The target was a SpoIIAA-like protein from Actinomycetota.

Target sequence: MLKRISGMPAGTFGFEAIGKVDDDDVEDTVAPVLRNHIAQGGKVRVLYLLGPRMRKYEADAFGEKVRSVAHHPSAYEKVAVVTDEEWLRPALRVLSVLAPGQIRGFPVSALDAAKSWVSEGFEERGRPLTTP

Starting nanobody, numbered sequentially along the chain: DVQLVESGGGLVQAGGSLRLSCAASGFTSGISIMYWGRQAPGKGREWVSGILVKRNAKAYASSVKGRFTISRDNAKNTLYLQMNNLKPEDTALYYCAKIDFTKKGVKLYWGQGTQVTVSS

Predicted complex (target, then binder):
């Protein structure tokens, strides 16, 4: 399943893979949140934790994420993938060209750095600055 | 299924050039990524360059940027790596890989590799 990570930095979404992850998890948990944000004119800053609680990530679910980025490249500002899976690191380097400068892989030990990176340069909309 | 066959490796002096080819057999549908990796003796695998096939979007490792150029001939279903200004540290077994994102899943294919040896 994909579980929403609490305590994510402002303007970002986080999802952790726990046990088996399939395309239903993507369509039921992730896609509604991201589509709603995009529909409101927001740009997506998302972190995926594929950590030690993950047993299996179904290829259909991963393929749907790749298709989403490919169809809406301007909707994504930053995509962090936190994983120790060796086969994913070369793929993530190539996938970074789908959204220039916006896809980055991190080892699981670097989760806090991934959270910081995915939130870099985010500014909250519409809040007036207080001038003393 | 997809088979990948690399060619174009060999012995070359430092400062020289080589062009590697990766002929892919089999039909590709959907989104595909192809890339070159290398493995030097006694070291781990290192990613070199990759391409998102349909969008011709390319990426390079910092150690080869400006010296290596990845390209693809869609009609021949062949991936190329033009390697210029070769250095002894570029000596490695170079392999191509393909990642297919299909309705049935992610399929990963590897070639056998082609040796590149750069003498000083």
């Amino acid at each position: 399943m994909l579980k929403r990570i609490s305590g994510m930095p402002a303007g970002t979404f986080g999802f952790e893979a726990i046990g088996k992850v399939d395309d239903d998890d993507v369509e039921d948990t992730v896609a509604p949140v991201l589509r709603n944000h995009i529909a409101q004119g927001g740009k997506v800053r998302v972190l995926y934790l594929l950590g030690p609680r993950m047993r299996k990530y179904e290829a259909d679910a991963f393929g749907e994420k790749v298709r989403s980025v490919a169809h809406h490249p301007s909707a994504y500002e930053k995509v962090a993938v936190v994983t120790d899976e060796e086969w994913l690191r070369p793929a993530l380097r190539v996938l970074s060209v789908l959204a220039p400068g916006q896809i980055r892989g991190f080892p699981v030990s670097a989760l806090d750095a991934a959270k910081s990176w995915v939130s870099e340069g985010f500014e909250e909309r519409g809040r007036p600055l207080t001038t003393p | 299924d997809v088979q990948l066959v690399e060619s174009g490796g060999g012995l070359v002096q430092a400062g020289g050039s080589l062009r590697l080819s990766c002929a892919a057999s089999g039909f590709t549908s959907g989104i595909s990524i192809m890339y070159w990796g290398r493995q030097a003796p006694g070291k781990g695998r290192e990613w070199v360059s990759g391409i998102l096939v349909k969008r011709n979007a390319k990426a390079y490792a910092s150690s080869v940027k400006g010296r290596f150029t990845i390209s693809r001939d869609n009609a021949k279903n062949t991936l190329y790596l033009q390697m210029n200004n070769l250095k002894p540290e570029d000596t490695a077994l170079y392999y191509c890989a393909k990642i297919d994102f299909t309705k049935k899943g992610v399929k990963l294919y590897w070639g056998q590799g082609t040796q590149v040896t750069v003498s000083s």

All structures and outcomes described here were computed, and none was confirmed by experiment.

Round 1 introduced Ile51Ala/Val106Ala into the binder's CDR2 and CDR3. The starting design, which served as the first baseline, had no reliable placement on the target, so neither old residue had assignable contacts. Versus the baseline, the variant was predicted to bind about equally well. Shortening both side chains left the placement unresolved, and neither replacement was kept.

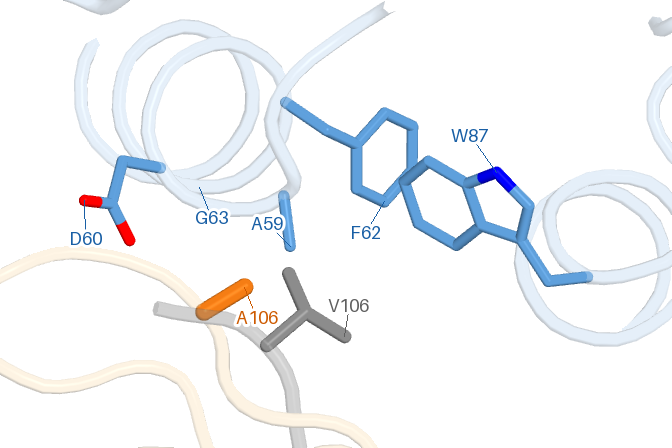
Val106Ala near target Ala59, Phe62 and Trp87, with the old side chain gray, the new one orange and target residues blue. Each close-up shows one of several predicted models, with close polar atoms joined by dashes; the text follows the consensus of the predictions, so the two can differ.

Round 2 made Gly30Asp in CDR1, where the glycine likewise had no assignable contacts. In simulations of the complex, the variant was predicted to bind more favorably than the baseline. The binder now had a defined pose, in which Asp30 grazed target Arg67. Charge attraction or a less flexible loop may have helped, although so light a contact could not settle the cause. Gly30Asp was carried forward.

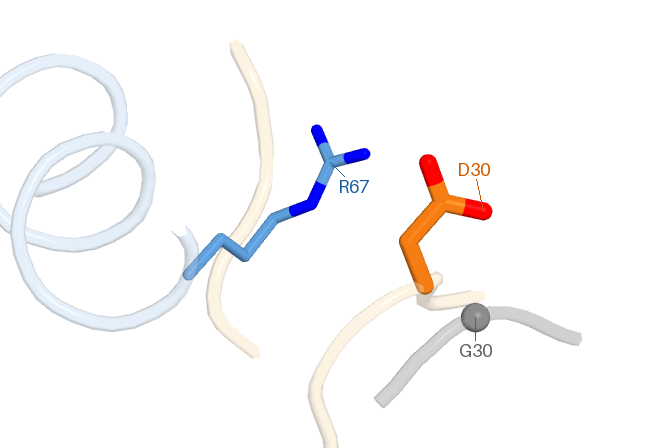
Gly30Asp beside target Arg67.

Round 3 combined Ile51Tyr/Arg55Phe/Phe101Thr. In CDR2, Ile51 had brushed target Val94 and Arg55 had hydrogen-bonded to target His71; in CDR3, Phe101 had lightly touched target Ala59, Phe62, Gly63, Trp87 and Ala91. The prediction was that this variant might well bind far less tightly than the baseline. It had no dependable pose and was discarded. A small, polar threonine may have suited that largely nonpolar patch poorly, but its effect was not isolated.

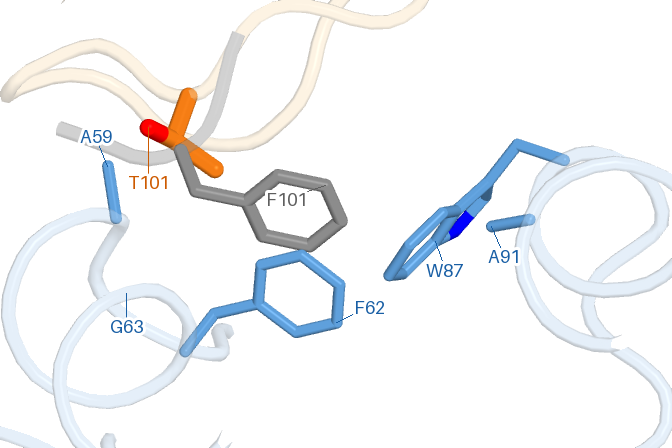
Phe101Thr with target Ala59, Phe62, Trp87 and Ala91.

Round 4 paired Phe101Trp/Val106Ala in CDR3. Phe101 had skimmed the patch around target Phe62, while Val106 had rested against target Ala59 and Trp87. As modelled, the pair rendered the binder less potent at binding than the baseline. No trustworthy pose remained to show whether the larger ring or the shortened neighbor was responsible, and the variant was set aside.

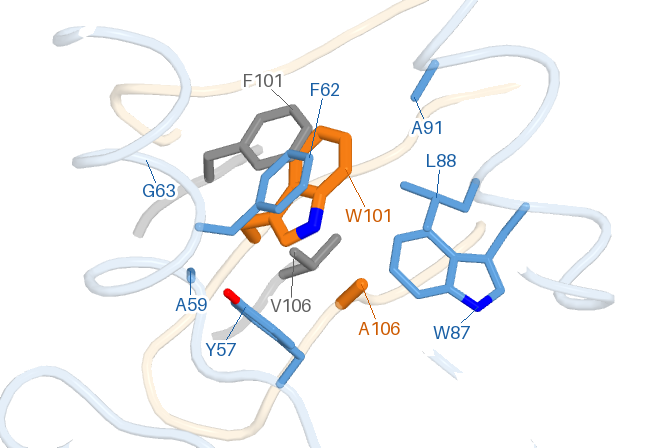
Phe101Trp/Val106Ala with target Tyr57, Ala59, Phe62 and Trp87.

Round 5 tested Ile99Ala at a CDR3 position that had packed against target Ala91. The binder bearing it underperformed the baseline in predicted binding. Its placement became uncertain, suggesting that a methyl group could not supply the nonpolar packing of a longer side chain. Ile99 stayed.

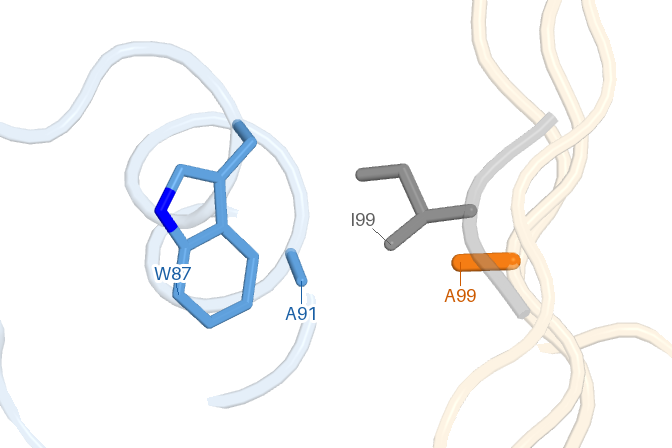
Ile99Ala near target Trp87 and Ala91.

Round 6 introduced Ile51Trp/Ile99Tyr/Gly105Trp. Ile51 had grazed target Val94, Ile99 had met target Ala91, and Gly105 in CDR3 had brushed target Ala59 and Asp60. Versus the baseline, the variant was predicted to bind about equally well.

In a shifted pose, Tyr99 packed against target Trp87, Pro90 and Ala91 and hydrogen-bonded to the backbone of Trp87 and Ala91. Trp105 lay against target Lys20, Lys56, Tyr57 and Glu58, while Trp51 found no steady partner. However, binder Ile33 lost target Leu95, and binder Lys54 approached the similarly charged target Arg67. Gains and costs may have cancelled, and the baseline stood.

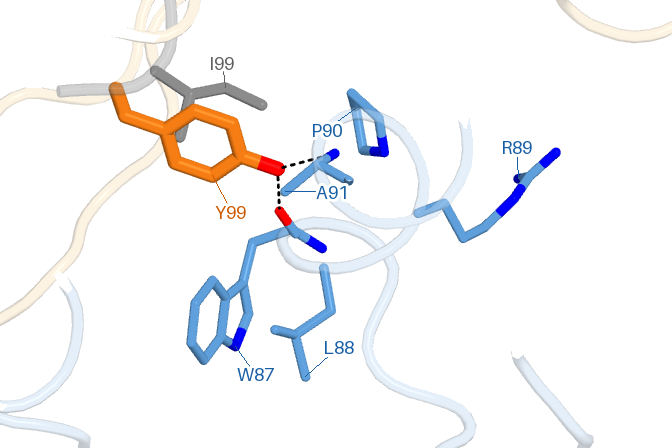
Ile99Tyr with target Trp87, Pro90 and Ala91.

Round 7 made Ile31Phe/Arg55Lys/Thr102Leu, one replacement in each CDR. Ile31 had packed against target Val66 and Arg67, Arg55 had hydrogen-bonded to target His71, and Thr102 had skimmed target Ala59 and Asp60. In simulations, the variant was predicted to bind about as favorably as the baseline. Phe31 additionally reached target Leu95 and Leu102 made only glancing contacts, whereas Lys55 lost the hydrogen bond, perhaps offsetting the extra packing. None was retained.

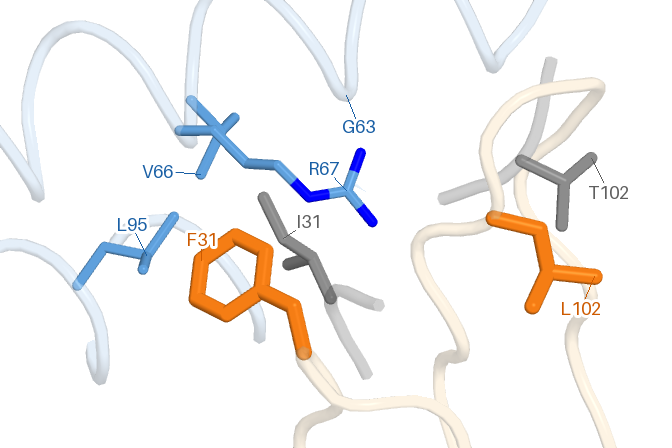
Ile31Phe/Thr102Leu with target Gly63, Val66, Arg67 and Leu95.

Round 8 altered CDR3 with Phe101Val/Lys103Asn/Leu108Tyr. Phe101 had lightly touched the patch around target Phe62, Lys103 had grazed target Asp60, and Leu108 had leaned on target Trp87. By prediction, this variant might well bind far less tightly than the baseline. It could not be placed reliably and was dropped. As in round 3, position 101 had lost its ring, but the lost positive charge or the bulkier residue at 108 could also have mattered.

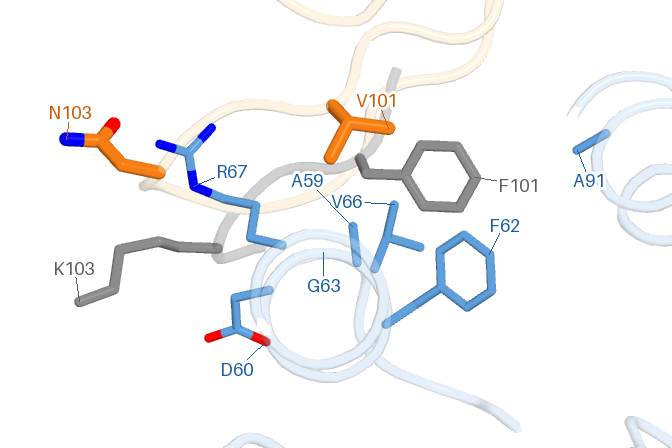
Phe101Val/Lys103Asn with target Ala59, Asp60, Phe62 and Arg67.

Round 9 tested Ile33Phe in CDR1, where isoleucine had packed against Ala91, Val94 and Leu95 on a target helix. The replacement was predicted to render the binder far less potent at binding than the baseline. The defined pose disappeared, possibly because the interface, as then arranged, could not accommodate a rigid ring. The baseline was unchanged.

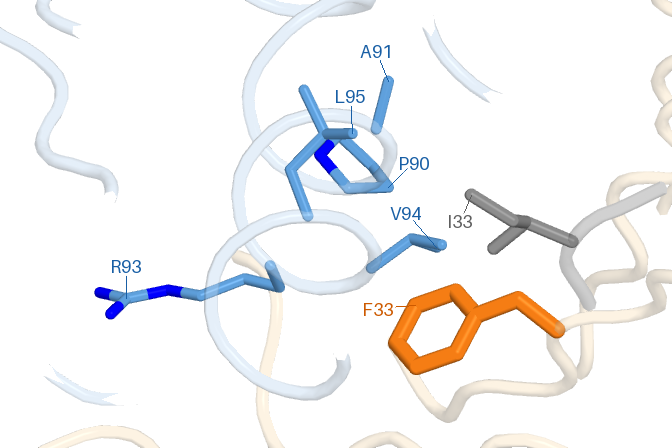
Ile33Phe beside target Ala91, Val94 and Leu95.

Round 10 combined Arg55Phe/Phe101Trp/Val106Ala. Arg55 had hydrogen-bonded to target His71, Phe101 had loosely contacted the patch around target Phe62, and Val106 had rested on target Ala59 and Trp87. The binder bearing these replacements outperformed the baseline in predicted binding, and all three were carried forward.

Phe55 packed against target Val66 and Ala70. Trp101 lay against target Glu58, Ala59, Phe62 and Trp87 and hydrogen-bonded to the backbone of target Tyr57, something a phenylalanine side chain cannot do. Ala106 still met target Trp87. Only Arg55Phe distinguished this variant from that of round 4, so it made the difference in this setting, perhaps by anchoring a pose in which the tryptophan fitted. It had not been sufficient alongside the replacements of round 3.

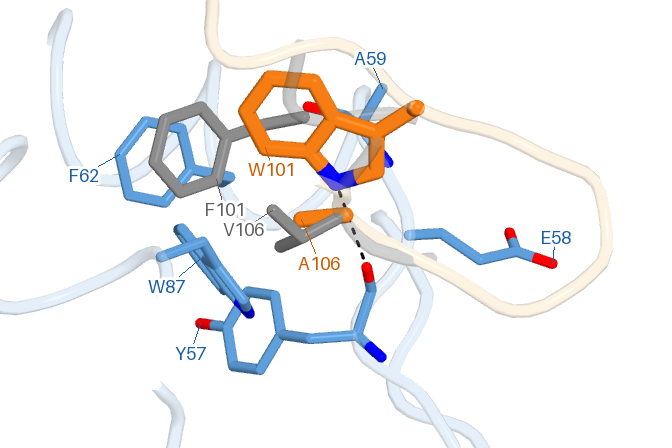
Phe101Trp/Val106Ala with target Tyr57, Glu58, Ala59, Phe62 and Trp87, the old binder overlaid on the new pose.

Round 11 made Ile99Leu/Thr102Gly in CDR3. Ile99 now packed against target Trp87 and Ala91, while Thr102 had no persistent partner. Versus the baseline, the variant was predicted to bind better, and both replacements were kept. Leu99 packed only against target Trp87 and Gly102 made no steady contact, so the contacts did not explain the gain. Different branching or a freer backbone may have eased the loop's fit.

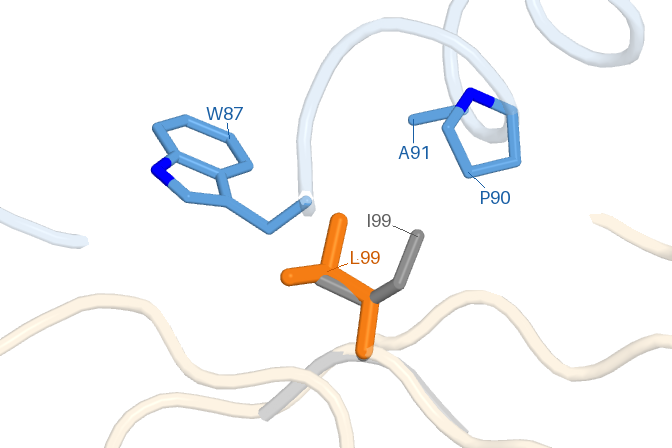
Ile99Leu near target Trp87, Pro90 and Ala91.

Round 12 paired Ile33Phe/Lys54Asp. Ile33 still rested on target Ala91, Val94 and Leu95, and Lys54 in CDR2 had no lasting target contact. In simulations, the variant was predicted to bind more favorably than the baseline and took its place.

Phe33 kept the isoleucine's partners and added target Phe62 and Val66, bridging two helices. Asp54 made no steady contact; elsewhere, binder Ala57 gained target Leu98 and binder Phe55 lost target Val66. The contrast with round 9 suggested that the ring's value depended on its surroundings. The intervening replacements may have made room for it, although a contribution from Asp54 could not be excluded.

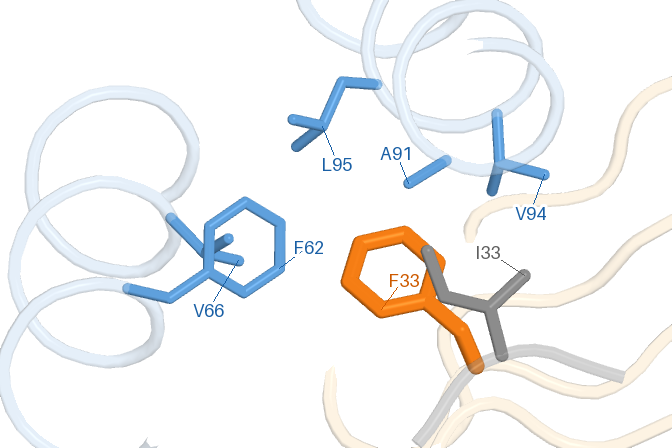
Ile33Phe among target Phe62, Val66, Ala91, Val94 and Leu95.

Round 13 tested Leu52Trp in CDR2, where leucine had lightly touched target Val66, Val94, Leu95 and Leu98. Taken alone, the replacement might well leave the binder less tightly bound than the baseline, according to the prediction. Trp52 packed against target Phe62, Ala91 and Leu95, but binder Ile31 lost target Gly63 and Val66, and binder Phe33 exchanged target Phe62 for Pro90. Although binder Phe55 picked up Gly63 and Val66, the large indole seemed to have displaced useful packing. Leu52 stayed.

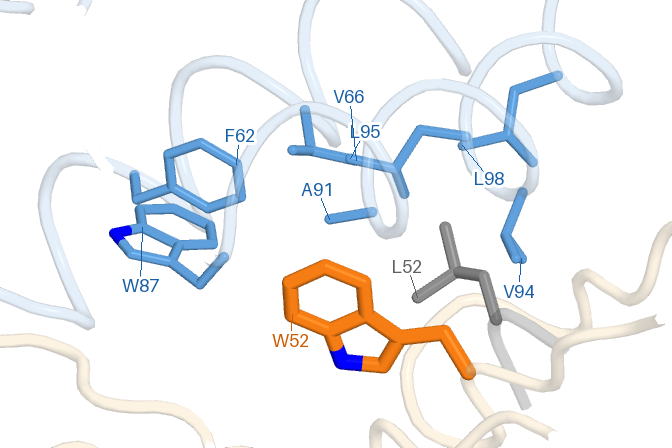
Leu52Trp with target Phe62, Val66, Ala91 and Leu95.

Round 14 introduced Phe33Trp/Lys107Glu/Leu108Phe. Phe33 had spanned the two target helices, while in CDR3 Lys107 had grazed target Trp87 and Leu108 had packed against it. As modelled, the combination rendered the binder far less potent at binding than the baseline. No credible pose survived, and the variant was discarded. Crowding by either larger side chain was plausible, but could not be separated from the charge reversal.

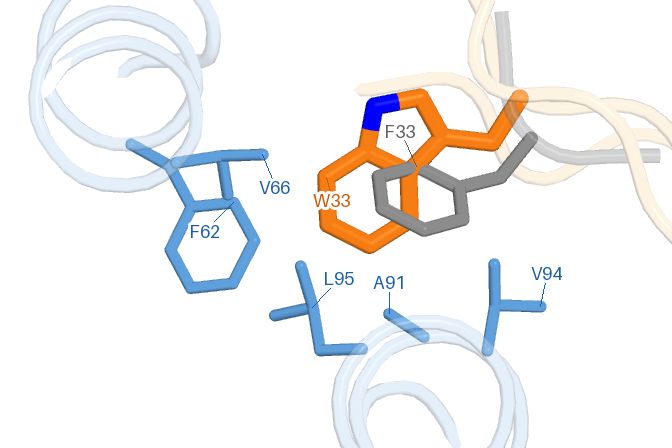
Phe33Trp among target Phe62, Val66, Val94 and Leu95.

Round 15 made Tyr35Trp in CDR1. The tyrosine had packed against target Pro90 and Val94 and hydrogen-bonded to the backbone of target Ala91. The binder bearing tryptophan fell far below the baseline in predicted binding. Trp35 retained only the Pro90 contact, suggesting that the site favored tyrosine's smaller ring and well-placed hydroxyl. Tyr35 was kept.

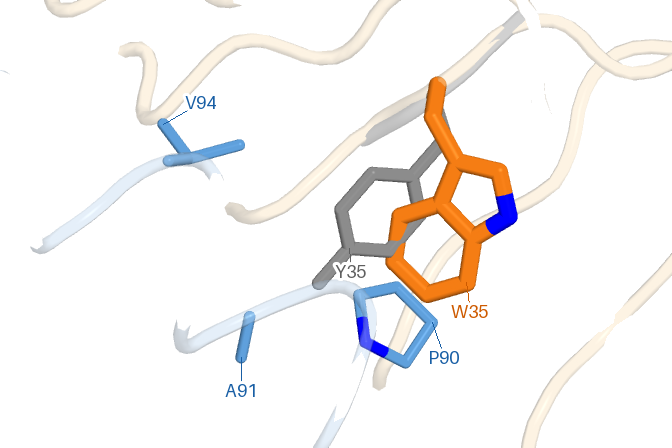
Tyr35Trp beside target Pro90, Ala91 and Val94.

Round 16 tested Trp101Gln in CDR3. The tryptophan had hydrogen-bonded to the backbone of target Tyr57 and packed against target Glu58, Ala59 and Phe62. Versus the baseline, the variant was predicted to bind worse. Gln101 hydrogen-bonded to target Glu58 and the Ala59 backbone but packed only against Ala59. Binder Trp47 and Ala106 gained contacts, while binder Phe33 lost target Leu95. The new hydrogen bonds apparently did not repay the lost aromatic packing, and Trp101 stayed.

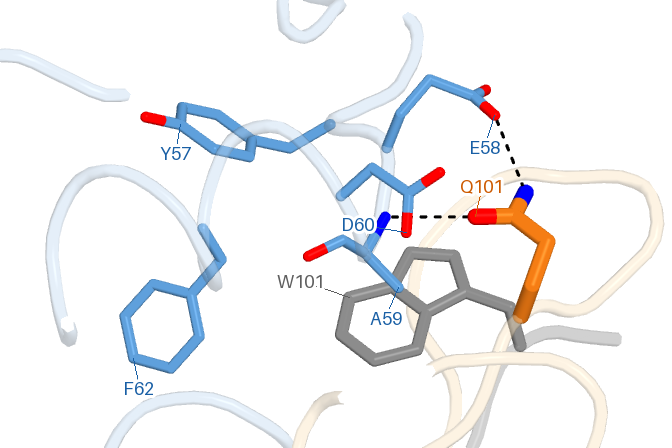
Trp101Gln with target Tyr57, Glu58, Ala59 and Phe62.

Round 17 paired Phe55Tyr/Trp101Phe. Phe55 had lain against target Arg67, Ala70, His71 and Leu98, and Trp101 had engaged target Tyr57, Glu58, Ala59 and Phe62. In simulations, the variant was predicted to bind about as favorably as the baseline. Tyr55 lost target Arg67 but hydrogen-bonded to His71. Phe101 gave up the backbone hydrogen bond yet packed against all the tryptophan's partners and target Trp87. Aromatic packing thus seemed more important than that particular bond. The baseline was retained.

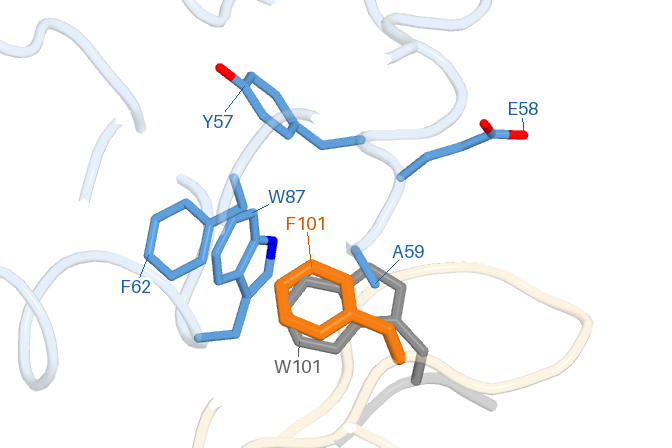
Trp101Phe with target Tyr57, Glu58, Ala59, Phe62 and Trp87.

The best design overall was the baseline set in round 12, which was predicted to bind far better than the start and had a confidently modelled interface. It carried Gly30Asp/Ile33Phe/Lys54Asp/Arg55Phe/Ile99Leu/Phe101Trp/Thr102Gly/Val106Ala.

Final sequence: DVQLVESGGGLVQAGGSLRLSCAASGFTSDISFMYWGRQAPGKGREWVSGILVDFNAKAYASSVKGRFTISRDNAKNTLYLQMNNLKPEDTALYYCAKLDWGKKGAKLYWGQGTQVTVSS

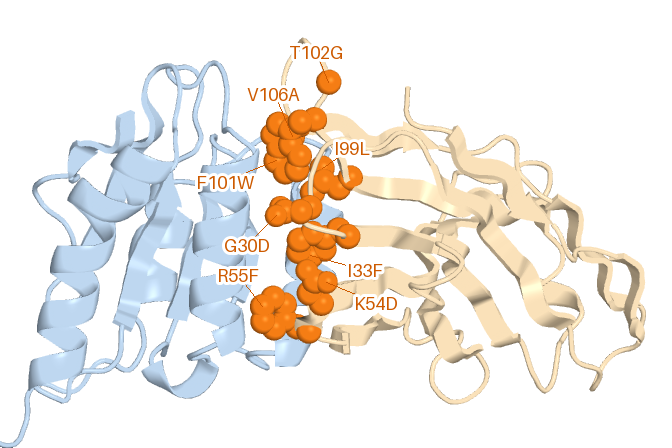
The whole final complex, with the target pale blue, the binder pale orange and side chains differing from the start as orange spheres.

The predictions favored a binder that covered two target helices and their adjoining loops with fitted nonpolar side chains. In CDR1, this meant Ile31 against target Gly63 and Val66, Phe33 between the helices, and Tyr35 bonding to the backbone of target Ala91. In CDR2, it meant an aromatic residue at 55 near target Ala70, His71 and Leu98. Binder Ala57, Ala59 and framework Trp47 added packing against target Leu98, Val94 and Arg93, respectively. In CDR3, it meant an aromatic ring at 101 beside target Phe62, with Leu99, Ala106 and Leu108 gathered around target Trp87. Aspartate was favored over glycine at binder position 30, although it ended near the similarly charged target Asp60 and its role remained unclear.

The predictions disfavored alanine at binder position 99, glutamine at 101, and tryptophan at 35 or 52. Added contacts were no guarantee of a gain, and the rings of Phe33, Phe55 and Trp101 were each favored only in suitable combination with other replacements.